Designing a Minibinder Against a DUF5615 Protein

The target is a DUF5615 domain-containing protein from Candidatus Brocadiales.

Target sequence: MAKIKLYLDEDISHTVAEVLRSRGYDVLSAHQMGMRSRADDEQLDYAVENEWTLIAFNARHLAPLVKKLHEEGHDHFGVVVSNQISLSEMVQLVIEMLKVCKVENLKNSLVWLQSFK

Starting minibinder: MSWKKIKKLIKEFEKSKKKKGRIIFLLILNHILRQAKGNEEIVKAALKKYLKPYKKISDKELKKLAKLAVKFYKNDFDEKSNKELKKFLKKIL

This is the structural model for those sequences.
Amino acid sequence: MAKIKLYLDEDISHTVAEVLRSRGYDVLSAHQMGMRSRADDEQLDYAVENEWTLIAFNARHLAPLVKKLHEEGHDHFGVVVSNQISLSEMVQLVIEMLKVCKVENLKNSLVWLQSFK
Amino acid sequence: MSWKKIKKLIKEFEKSKKKKGRIIFLLILNHILRQAKGNEEIVKAALKKYLKPYKKISDKELKKLAKLAVKFYKNDFDEKSNKELKKFLKKIL
């Protein structure tokens, strides 16, 4: 059974995590983990340490950090970036992503959530 | 680093149609770009090795795909380059 553990960045409403969890998905948010005020590199490192797929809005800051991991030969468990969209659209696109992808698919990839639209 | 994940994704790509196939191929490109570290000649070689057996893709289309993928990598995976890449994949896949 493919199992993706999602970690939502602090800028994403914790309600997204709650809705996805109510649908049976394994989803955590920075709000739950006491990581709300941490920088993007700390959020990425936290996700990597725990083998979680990070979902975030701040592609501009995260992409260089991800490229640095790649250049240094370090693994990450997927970074999914999005533009600002409604809660309902985010829930819809995350579900579409989870229908297509498994943890092994997302590992070491940076992808746009909008690619699943 | 191993190219093993690309081979596994190619098998999923073979089984996939239309939208799902394009998504799996974007994941393949992500792994190629990571392994190639944005080197266009390495990207082209990998695309030729892994894509051409499964699709009738001209050398001109393969060259353009490699350029779009490298642009995406060099522009830090930006949304505009992603949209251009997705649009081209929709045309050829």

Every structure and every shift in binding described here comes from computation, not from experiment.

The first variant is L27R, in the binder's second helix, where leucine packs against the target's N105. Predicted affinity decreases sharply, and the starting design remains the running best. The variant has no reliable docked arrangement, so its contacts cannot be read. Possibly a long, charged side chain is hard to accommodate where a hydrophobic one sat.

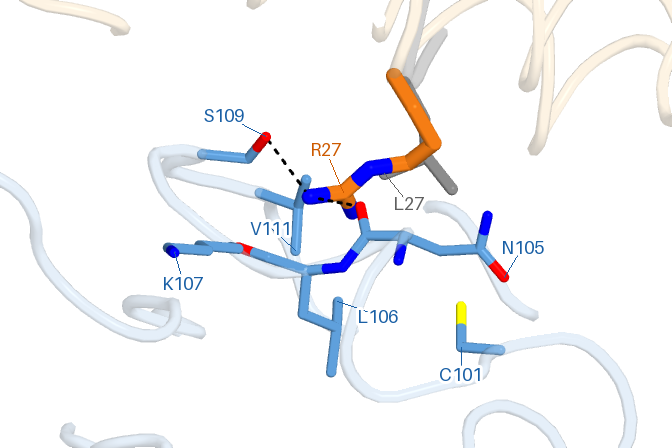
L27R near the target's C101, N105, L106, S109 and V111, with the old side chain gray, the new one orange and target residues blue. Each close-up shows one of several predicted models, with close polar atoms joined by dashes; a bond that most other predictions lack is treated as absent in the text.

D76T/F77R edits the loop between the binder's fourth and fifth helices. D76 forms a salt bridge with the target's K67, while F77 rests on the target's K67 and L110 and makes a backbone hydrogen bond to its W112. The variant is far inferior by the score. Its placement is again uncertain. Removing an acid and adding a base beside the target's lysine could be unfavorable, as could losing the ring, but these effects cannot be separated.

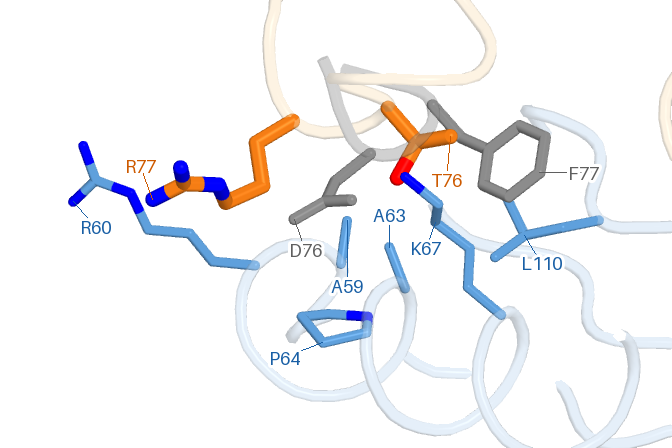
D76T/F77R laid onto the earlier design's pose, with the target's A63, P64, K67 and L110.

E12F/E79L replaces two binder glutamates. E12, in the first helix, hydrogen-bonds to the target's N105; E79, in the fifth, hydrogen-bonds to the target's N83 and lies against its W112. Computed binding goes down steeply. F12 only grazes the target's V100 and N105, and L79 keeps the W112 contact alone. The binder's K19 also loses a hydrogen bond to the target's F116 backbone. The pair seems to give up polar contacts for little new packing, though either edit could be responsible.

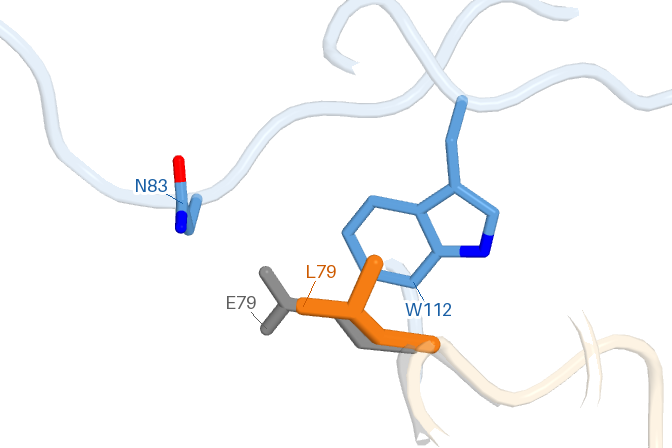
E79L with the target's N83 and W112.

F77D changes only the loop phenylalanine that lies on the target's K67 and L110. There is a large decrease in predicted affinity. Aspartate keeps the backbone bond to the target's W112 and still touches L110, but no longer packs on K67 and forms no salt bridge with it. This suggests that the ring itself matters, probably by covering the leucine and the hydrocarbon stem of the lysine.

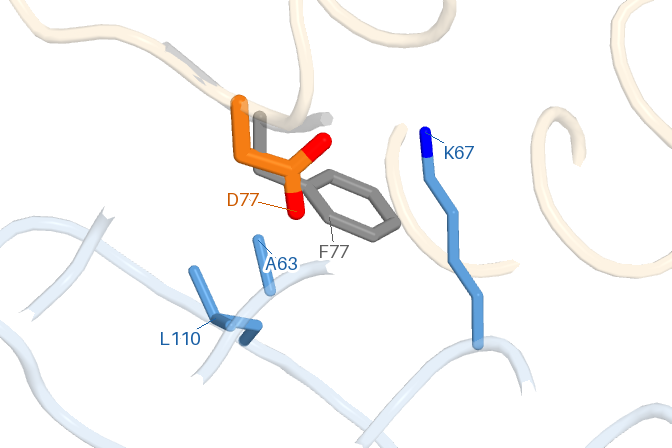
F77D with the target's A63, K67 and L110.

E12Y/L27Q alters two binder residues that meet the target's N105, E12 through a hydrogen bond and L27 through packing. By the score, this variant is much inferior. Both new side chains touch N105, but neither hydrogen-bonds to it. The lost bond, the added polarity at binder position 27, or both may explain the drop.

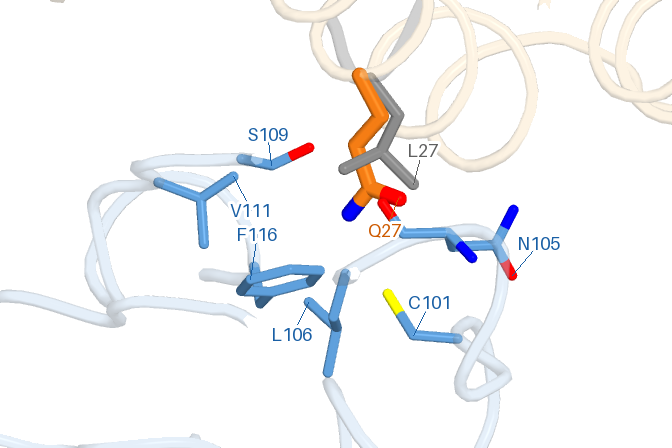
L27Q with the target's C101, N105, L106, S109, V111 and F116.

N30Q/N82Q lengthens two binder amides by one carbon each. N30, in the second helix, packs on the target's S109 and hydrogen-bonds to its L110 backbone. N82, in the fifth, packs on the target's W112 and hydrogen-bonds to its S115. Computed binding goes down. The glutamines preserve these contacts, so local interactions offer little explanation. Farther off, the binder's K5 loses a hydrogen bond to the target's E104 backbone and approaches the like-charged K107, which may contribute.

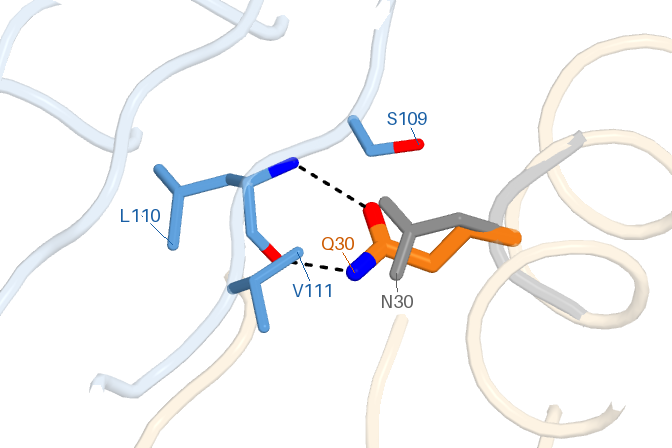
N30Q with the target's S109, L110 and V111.

F77I/N82T puts beta-branched residues in place of the binder's ring on the target's K67 and L110 and its amide on the target's W112 and S115. Predicted affinity decreases greatly. I77 touches the target's L110, V111 and W112 but leaves K67, and T82 hydrogen-bonds to W112 instead of S115. The binder's K19 and K86 also lose bonds to the target backbone. Isoleucine may be the wrong shape to replace a flat ring, although the second edit prevents a firm conclusion.

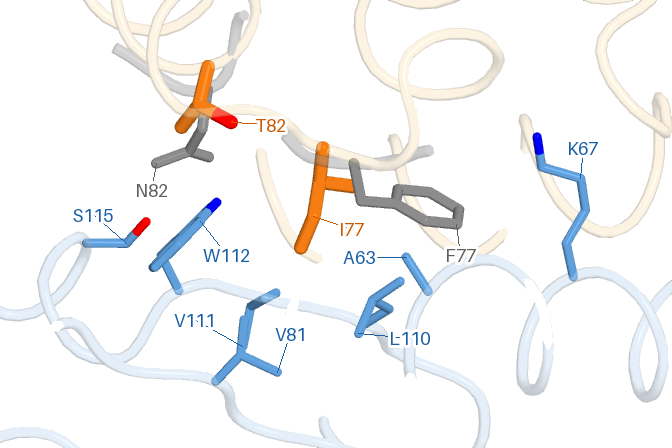
F77I/N82T with the target's A63, K67, L110, V111, W112 and S115.

K37R sits in the loop after the binder's second helix, where lysine only brushes the target's E71. Computed binding is essentially unchanged, and the edit is not kept. Arginine packs against E71 and hydrogen-bonds to its backbone. A bond at the rim of an interface may gain little, because water can satisfy the same groups.

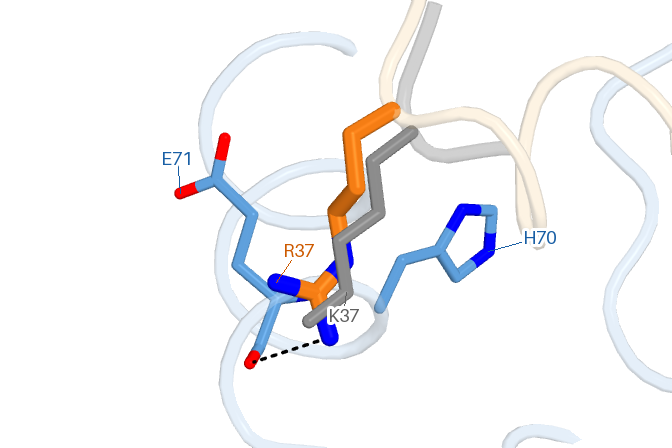
K37R with the target's H70 and E71.

L27E places an acid where the binder's leucine leans on the target's N105. It proves far inferior by the score. E27 hydrogen-bonds to N105, but the binder's E12 stops doing so. One bond merely replaces another, probably at the cost of stripping water from a charged group. Together with the arginine and glutamine variants, this points to a nonpolar preference at position 27.

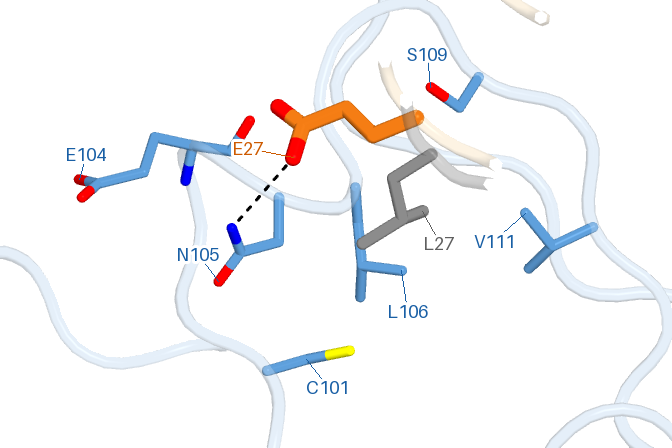
L27E with the target's C101, E104, N105, L106, S109 and V111.

I23M/R34E edits the binder's second helix. I23 packs on the target's V100 and F116. R34 lies against the target's H70 and N108, hydrogen-bonds to its H74 backbone and forms a salt bridge with its D75. Predicted affinity decreases. Methionine keeps the isoleucine's partners, whereas E34 retains only H70, and the binder's N30 loses its bond to the target's L110. Reversing the charge near D75 is the likelier cause, though it is not tested alone.

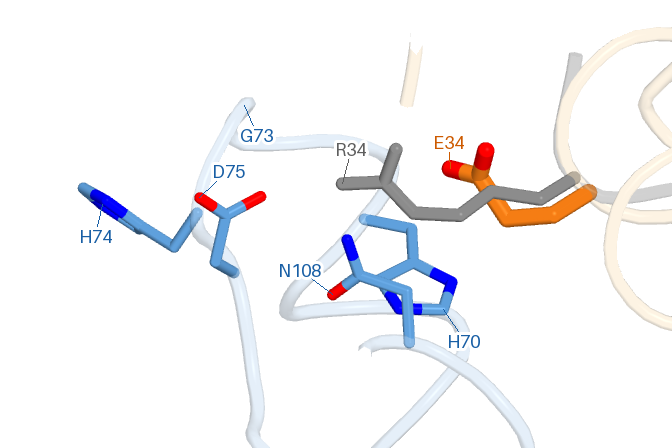
R34E with the target's H70, H74, D75 and N108.

E12D/F77Q shortens the binder acid bonded to the target's N105 and replaces the ring on the target's K67 and L110 with an amide. Computed binding goes down by a wide margin. D12 switches to a salt bridge with the target's K102, and Q77 hydrogen-bonds to the L110 backbone but no longer rests on K67. The new polar contacts apparently cannot make up for those surrendered.

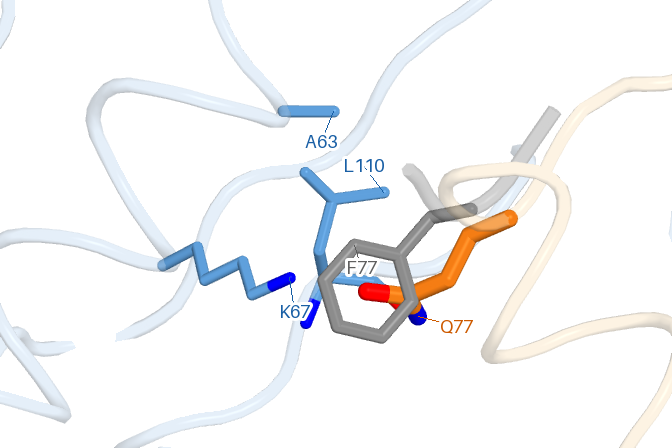
F77Q with the target's A63, K67 and L110.

E12A/F77L removes the binder's N105-bonding carboxylate and swaps the same loop ring for leucine. The score ranks it as greatly inferior. No dependable complex emerges, so contacts cannot explain the result. It fits a need for phenylalanine at binder position 77, but the edit at position 12 could also be to blame.

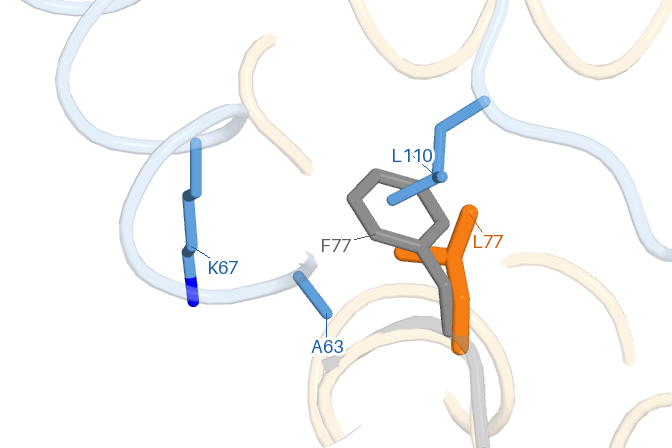
F77L with the target's A63, K67 and L110.

L27F puts an aromatic ring in place of the binder leucine that packs on the target's N105. Predicted affinity increases, and this variant becomes the running best. F27 reaches the target's C101, L106, S109 and V111 as well as N105. The ring appears to fill a partly hydrophobic hollow that leucine only begins to occupy, which would also explain why polar replacements fare poorly.

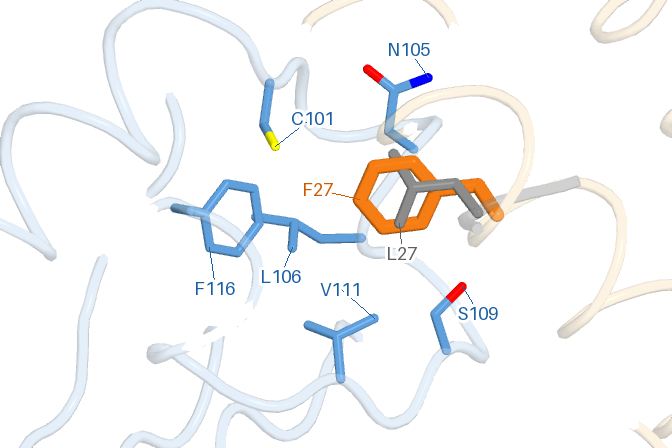
L27F with the target's C101, N105, L106, S109, V111 and F116.

K20H/L26A, made with F27 in place, changes two marginal residues of the binder's second helix. K20 skims the target's V100, and L26 skims its S115. The variant is inferior to the running best by the score. H20 now packs on V100, while A26 has no persistent target contact. Leucine may support the surrounding structure more than its light contact suggests, but the histidine could also carry a cost.

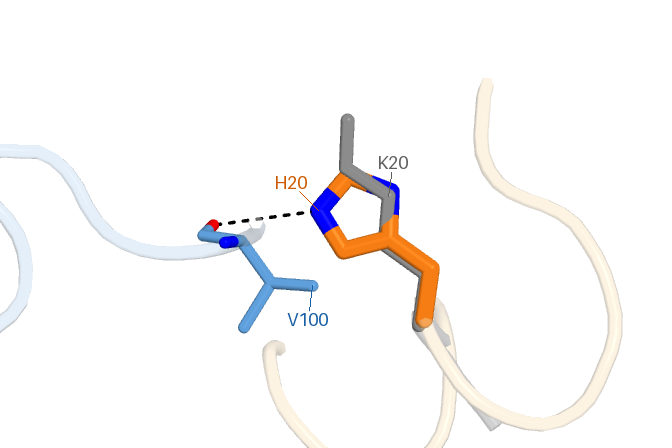
K20H with the target's V100.

E79Q neutralizes the fifth-helix glutamate that hydrogen-bonds to the target's N83 and packs on both N83 and W112. Predicted affinity stays about level, so E79 is retained. Glutamine keeps only the W112 contact, and the binder's F72 slips off that tryptophan. Neither the charge nor the bond to N83 seems essential here.

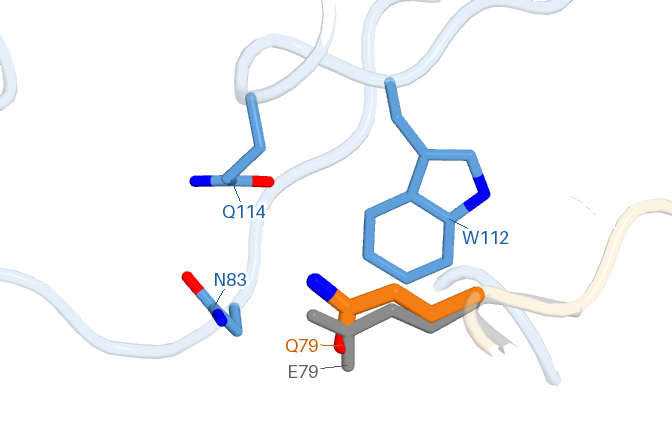
E79Q with the target's N83, W112 and Q114.

L9M/K19W edits the binder's first and second helices. L9 makes only faint contact with the target's N105. In the running best, K19 forms a salt bridge with the target's E96 and hydrogen-bonds to its F116 backbone. Computed binding goes up, and both edits join F27 in the new running best. M9 remains marginal, while W19 gives up the polar contacts to pack on the target's V100 and F116. The binder's F27 now reaches F116 too, and its I23 leaves V100. Covering this hydrophobic patch with tryptophan plausibly drives the gain, although neither edit is tested alone.

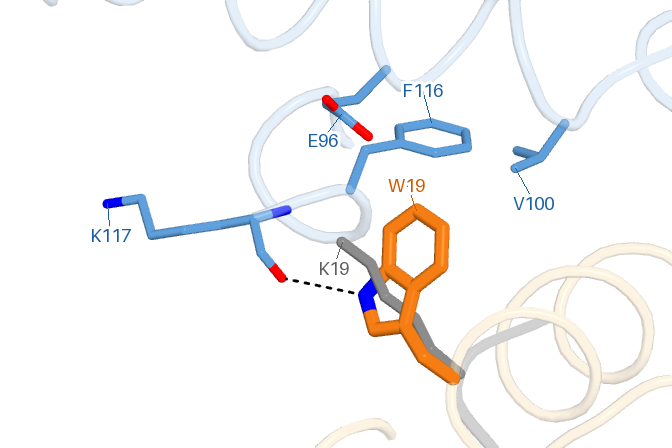
K19W with the target's E96, V100, F116 and K117.

L26V shortens the second-helix leucine that lightly touches the target's S115. The result is a decrease in predicted affinity, and leucine stays. Valine just grazes the target's V111, while the binder's N82 and K86 lose their contacts with S115. As with the alanine variant, a smaller side chain may give less support to the neighboring interface; both residues would then be poor substitutes for leucine's reach.

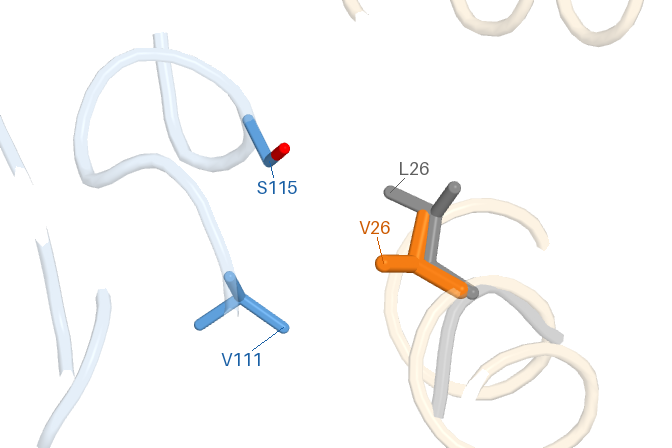
L26V with the target's V111 and S115.

The best design overall carries L9M/K19W/L27F. It is superior to the start by the score, and its interface is predicted with confidence.

Final minibinder: MSWKKIKKMIKEFEKSKKWKGRIIFLFILNHILRQAKGNEEIVKAALKKYLKPYKKISDKELKKLAKLAVKFYKNDFDEKSNKELKKFLKKIL

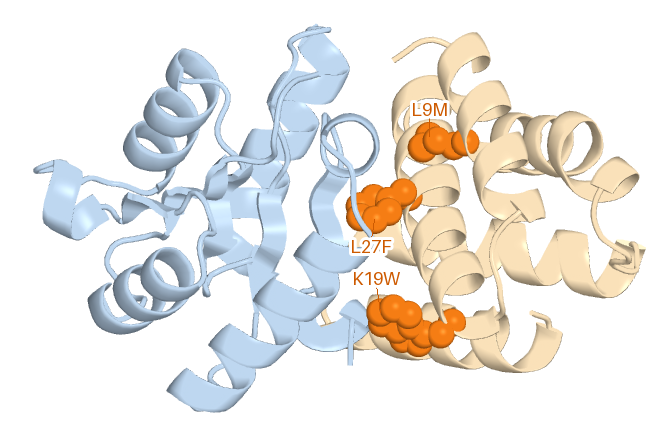
The whole final complex, with the target pale blue, the binder pale orange and side chains that differ from the start as orange spheres.

The predictions favor aromatic side chains on this target's nonpolar surfaces. The clearest cases are binder F27, against the target's C101, N105, L106, S109, V111 and F116, and binder F77, against its A63, K67 and L110. Binder W19 on the target's V100 and F116 fits the pattern, though it arrives together with M9. Leucine at binder position 26 is preferred to smaller residues despite its slight contact.

Around these rings, the predictions favor keeping the binder's polar contacts: E12 to the target's N105, N30 to its L110 backbone, R34 to its D75, D76 to its K67 and N82 to its S115. This evidence is weaker, since each is changed only alongside another edit. Binder positions 37 and 79 tolerate a conservative swap without benefit. The changes to avoid are polar or charged residues at binder position 27, any tested replacement of F77, and probably an acid at position 34. Extra hydrogen bonds are not expected to compensate for lost hydrophobic packing at this interface.